# Side-chain changes in a minibinder against ribosomal protein eL18

The binder covers a largely helical surface near the N-terminus of large ribosomal subunit protein eL18 from Archaeoglobus fulgidus, where nonpolar side chains lie among charged ones.

Target sequence: MRKSNPNLVTLIDVLLSESAKNEAPVWKEVAERLAKPRRLQAEVNVSKIEKYAKPNEYVVVPGKVLGSGSITKPVKVAALSFSEKAASKIREAGGVCMKIEELLKENPKGSGVRLMV

Starting minibinder, 75 residues: SEEEERERAFRLILDLGKELYKEAEKLGSEEAEEAASDIFAEAFEVLKKGSLNVEEAKKRAEELREEFEKLIASQ

Predicted starting complex, target first:
């Protein structure tokens, strides 16, 4: 059962709709990145999140989060997927792993959301 | 307005891409999925640069569908 894995096309549609409705350009950019061929979608290691994100910041990755490096900041990360190692490291640092649609529902305006690719 | 025209042209190309992506998934064809993703990229270029008006987008969509059908037929 894949309760939290929406079809990619559906997610792109929702992001575009919410971007227009809420005047939130970040969601349009996320949709564009997700629409790329799979080989060109984002892959971000926890080390990059550690380097650039602030503690307690929301970060959206339009792709996969990987577990290379270390992370000690509690960052709230939304992505298409997380490697098991990445999810573990993020949670151990006091952060949160969520799906993109979950972050979109919590913060439709995209205020304070950092796009990382 | 120019923005409304740009968005309508974008939607025409994007909606085609969505339809064809779903078809490619049903076929299990990675090549067809990439072709549909290239259509997405073209739609976003229209949105960002206004490269096609609505009438041009309609004609372009017809061409892209024909190219997609030829691709599928060759497999």

Binder helix 1 meets target V9, D13 and L16, while helix 2 runs along the target from A31 to R39. All structures here are modeled, so every effect on binding is a prediction rather than a measurement. Each variant is built on and compared with the working design, the best one so far.

## Y21L

Y21L, in binder helix 1, underperforms in silico. The tyrosine rests against target V9, whereas leucine hardly reaches it. The binder shifts, bringing its E25 and E30 against the target's N-terminal residues. The larger aromatic side chain probably helps seat the helix, and it is retained.

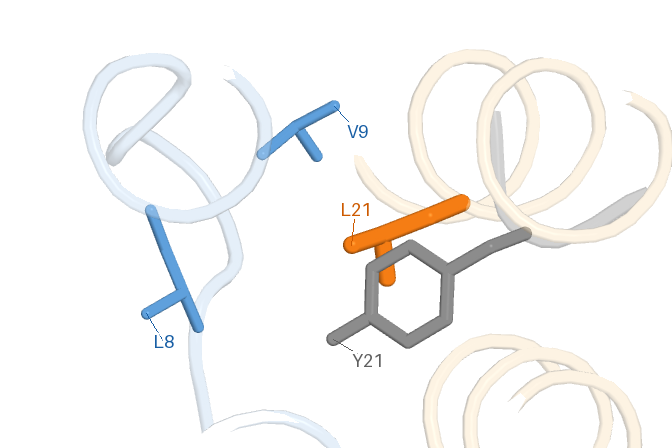
Y21L beside target L8 and V9, with the old side chain in gray, the new one in orange and target residues in blue. Here and below, any dashes link polar atoms that lie close in one sampled model; the discussion ignores those that don't recur across predictions.

## K22L and A41S

Together, K22L in helix 1 and A41S in helix 2 are predicted to be advantageous. Leucine keeps the lysine's contact with target V9 and adds target P6. Serine grazes target P37, where alanine had no lasting contact. Removing a charge beside a nonpolar patch may help, but the two contributions cannot be separated. Both changes enter the working design.

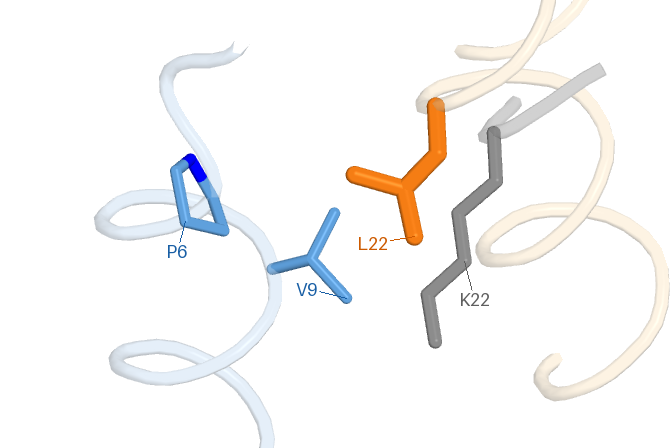
K22L with target P6 and V9.

## L22M

L22M is predicted to be tolerated, with no clear gain. Methionine stays on target V9 but leaves P6. Binder F10 also loses target L16, and binder R11 its salt bridge to target D13. The P6 contact thus appears dispensable. Leucine stays.

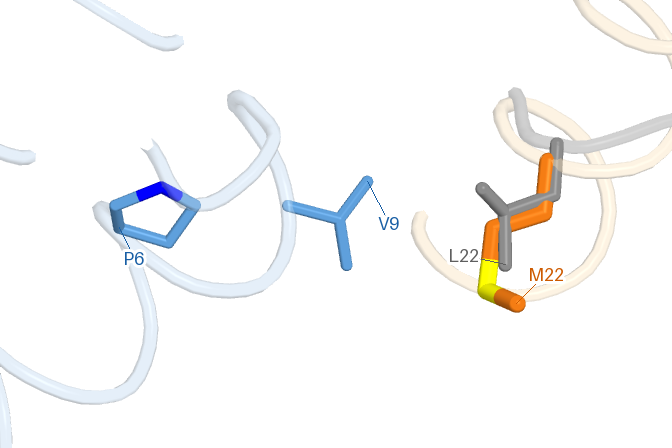
L22M with target P6 and V9.

## E34K

The helix 2 change E34K is predicted to be severely damaging. Glutamate forms a salt bridge with target R39, while lysine finds no stable partner. Binder Y21 and L22 lose target L8 and V9, respectively, as Y21 and E25 gain hydrogen bonds to target S4. A plausible cause is repulsion between the lysine and target R38 and R39. The change is dropped.

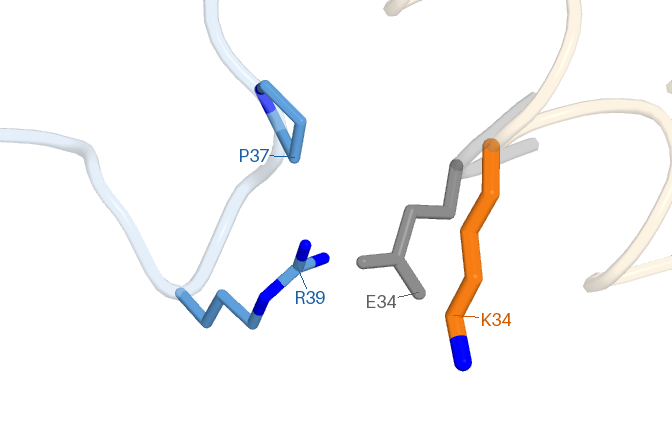
E34K with target P37 and R39.

## K18S and E34K

Combining K18S with E34K gives a variant predicted to bind far more weakly. In the working design, K18 of helix 1 lies against target V9 and pairs with target D13, while E34 pairs with target R39. The variant cannot be placed reliably on the target. Because E34K alone is already very harmful, the cost of K18S is unknown. Neither is kept.

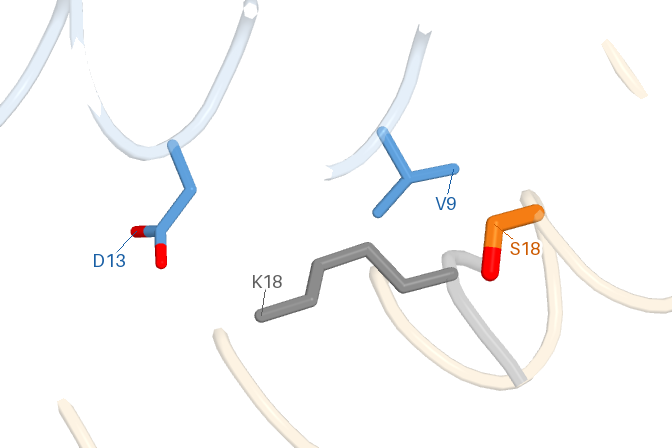
K18S with target V9 and D13.

## L22Q

L22Q performs about as well as the working design in silico. Glutamine holds target V9 without the leucine's P6 contact, and binder E25 picks up target M1. A neutral polar side chain seems to serve here as well as a hydrophobic one. L22 remains.

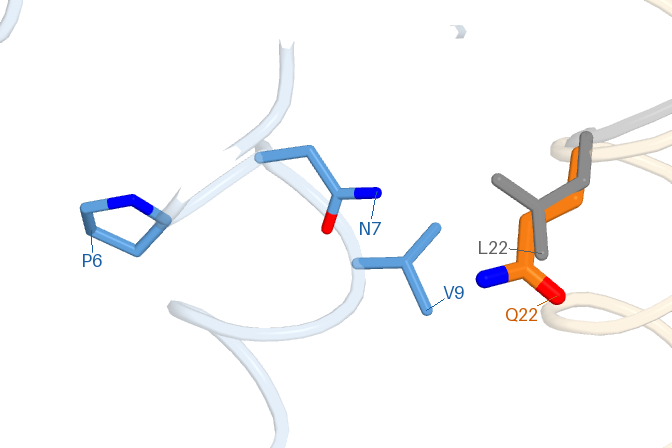
L22Q with target P6, N7 and V9.

## E25S

In helix 1, E25S makes little predicted difference. Glutamate only skims target N5 and P6, and serine skims N5 alone, suggesting a peripheral position. Binder Y21 and E33 gain hydrogen bonds to target N5 without evident benefit, and the change is not adopted.

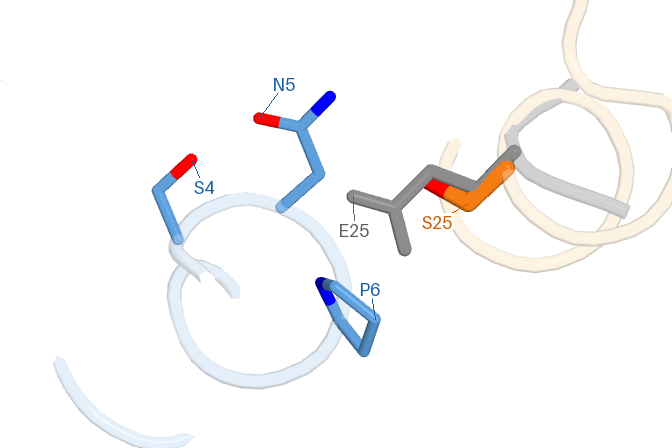
E25S with target S4, N5 and P6.

## S37R and F44R

The helix 2 pair S37R and F44R underperforms by a wide margin in silico. Beforehand, S37 sits against target P37, and F44 spans target L16, E32 and A35. Afterward, the binder has no trustworthy placement. Long, charged side chains probably fit these largely nonpolar contacts poorly, although either change could be responsible. Both are discarded.

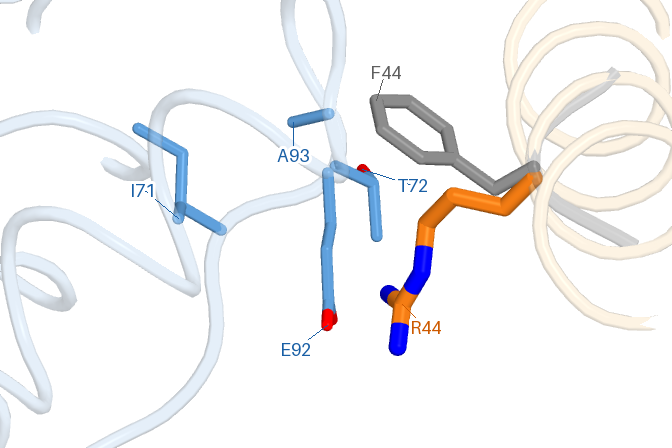
F44R, with the old binder laid onto the new pose, near target I71, T72, E92 and A93.

## S37E

With S37E, the binder is predicted to bind more weakly. Glutamate preserves the serine's contact with target P37 and adds a hydrogen bond to the backbone of target R38. Binder D38 also pairs with target R39, and binder F40 reaches target I12. These added contacts do not explain the decline. Serine is retained.

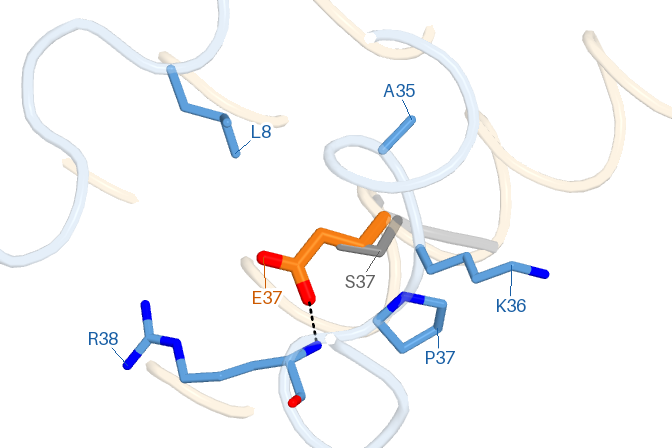
S37E with target L8, A35, K36, P37 and R38.

## K48H

K48H, in helix 2, slightly outperforms the working design in silico. Both side chains lie against target E32, but histidine makes a hydrogen bond in place of the lysine's salt bridge. A shorter, less flexible donor may suit this carboxylate. H48 is carried forward.

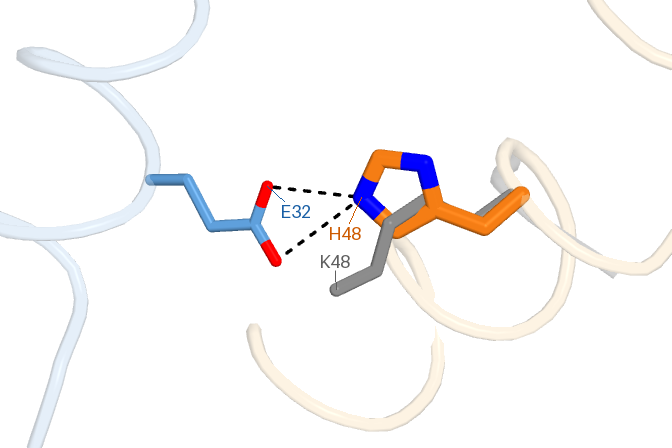
K48H with target E32.

## H48N

H48N is predicted to be neutral. Asparagine gives up the histidine's packing on target E32 but hydrogen-bonds to both target E32 and K28, while binder E33 pairs with target R2. This suggests that hydrogen bonding matters more here than the ring itself. The working design keeps histidine.

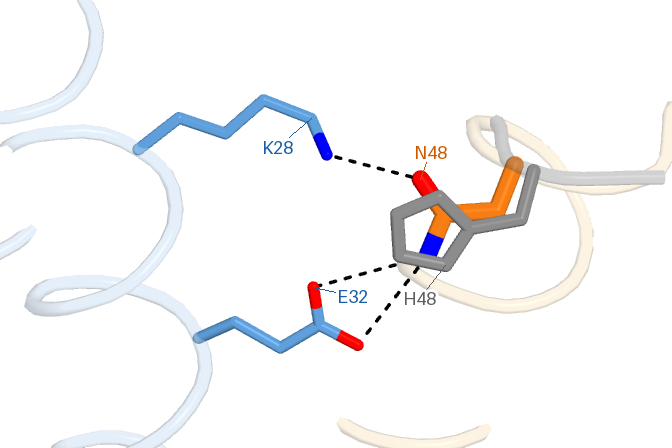
H48N with target K28 and E32.

## L47D and A61V

A slight advantage is predicted for L47D in helix 2 combined with A61V in helix 3. Leucine merely leans on target K28, whereas aspartate forms a salt bridge with it. Binder position 61 has no persistent target contact before or after, and binder E34 loses its packing against target P37. A polar partner for the lysine may help, though an effect of valine within the binder cannot be excluded. Both changes are adopted.

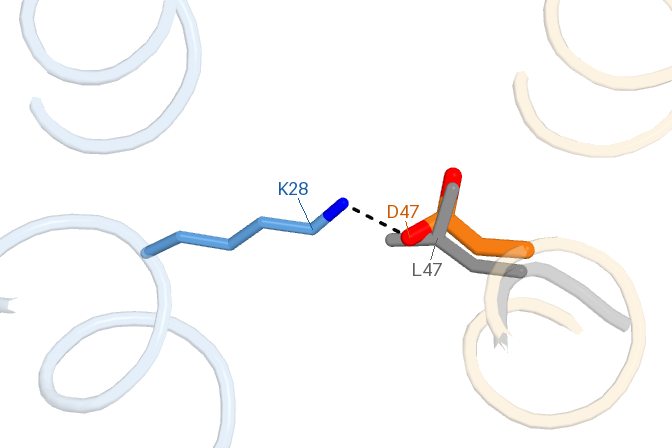
L47D with target K28.

## F40M and K58E

The variant carrying F40M in helix 2 and K58E in helix 3 is predicted to bind more tightly. Methionine covers target A35 as phenylalanine did, and nearby binder F44 gains contact with target A31 and A35. Neither side chain at binder position 58 steadily engages the target. Flexible methionine may let F44 settle more closely, but the charge reversal could also contribute. Both join the working design.

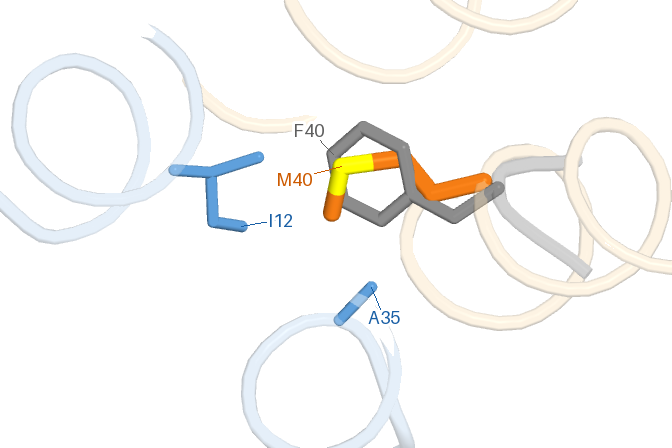
F40M with target I12 and A35.

## D47Q

D47Q is level with the working design in silico. A hydrogen bond to target K28 replaces the salt bridge, so a full charge appears unnecessary. Elsewhere, binder E30 pairs with target R38, while F10 loses target L16 and F44 loses target K28 and A31. Aspartate stays.

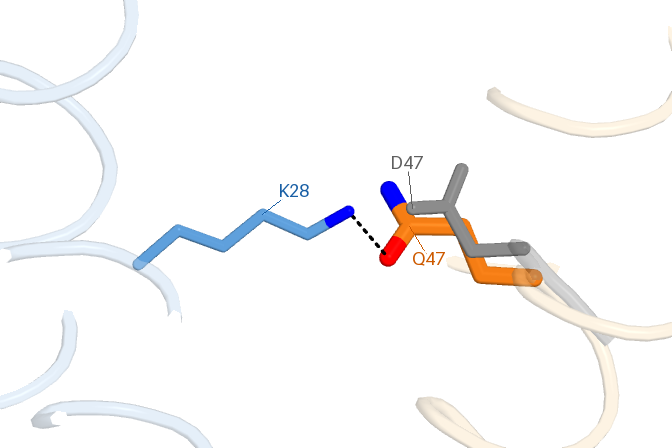
D47Q with target K28.

## E34S

Predicted binding is essentially unchanged by E34S. Serine forfeits the salt bridge to target R39 and only brushes target P37. Binder E25 gains a salt bridge to target R2, binder D15 approaches the like-charged target D13, and binder H48 loses its packing on target E32. The damage from E34K therefore probably reflects the added positive charge more than the missing bridge. E34 is retained.

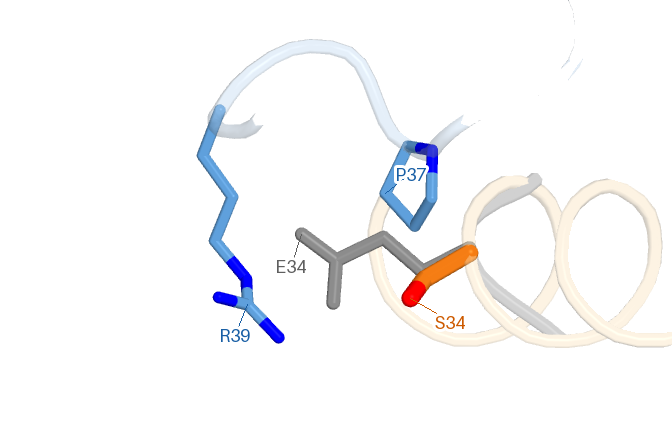
E34S with target P37 and R39.

## S41Q and F44K

S41Q with F44K is predicted to be highly damaging. In the working design, S41 lightly touches target A35, K36 and P37, while F44 nestles among target L16, K28, A31, E32 and A35. The variant yields no dependable binding arrangement. Replacing the central aromatic ring with a charge is the likelier cause, although crowding by glutamine is possible. Neither change is kept.

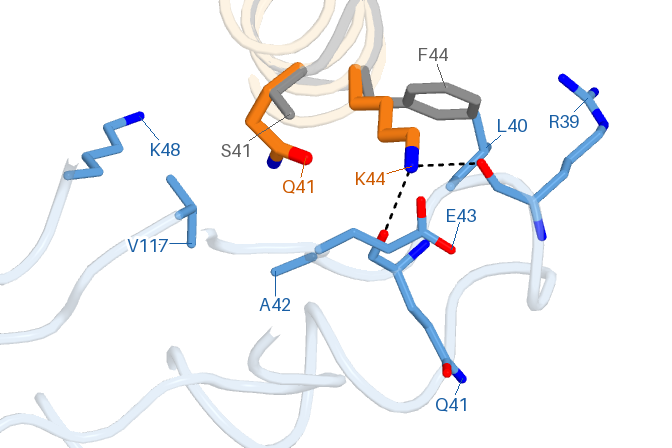
F44K and S41Q, with the old binder laid onto the new pose, near target R39, L40, Q41, A42, E43, K48 and V117.

## K22L, F40M, A41S, L47D, K48H, K58E and A61V

The best design overall carries these seven changes. It far outperforms the starting design in silico, and its interface is modeled with confidence.

Final sequence: SEEEERERAFRLILDLGKELYLEAEKLGSEEAEEAASDIMSEAFEVDHKGSLNVEEAEKRVEELREEFEKLIASQ

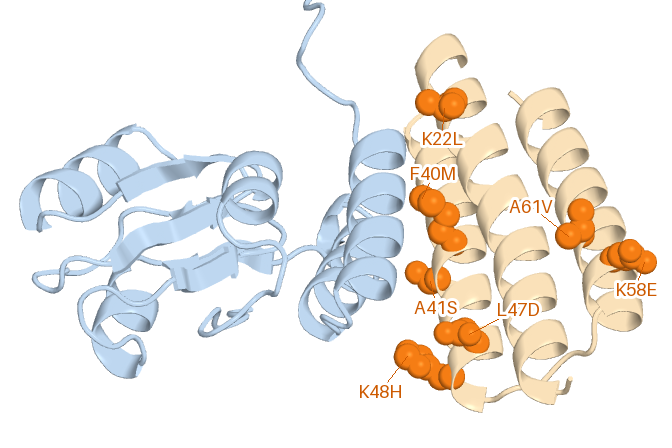
The final complex, with the target in pale blue, the binder in pale orange and side chains that differ from the start as orange spheres.

The predictions favor a nonpolar center, with binder F44 over target L16, A31 and A35, flanked by binder M40 and F10. On helix 1, they favor aromatic Y21 against target L8 and V9, and an uncharged residue at position 22, where leucine, methionine and glutamine are comparable. Binder K18 pairs with target D13 and binder E33 with target R38, though neither bridge is tested in isolation.

At the rim, the preferred designs offer polar partners: aspartate or glutamine at binder position 47 for target K28, and histidine or asparagine at 48 for target E32. Glutamate or serine suits binder position 34 near target R39, and a small serine suits position 37 against target P37. The predictions argue against lysine at binder position 34, leucine at 21 and glutamate at 37, and, from paired changes only, against replacing F44 with a positively charged side chain.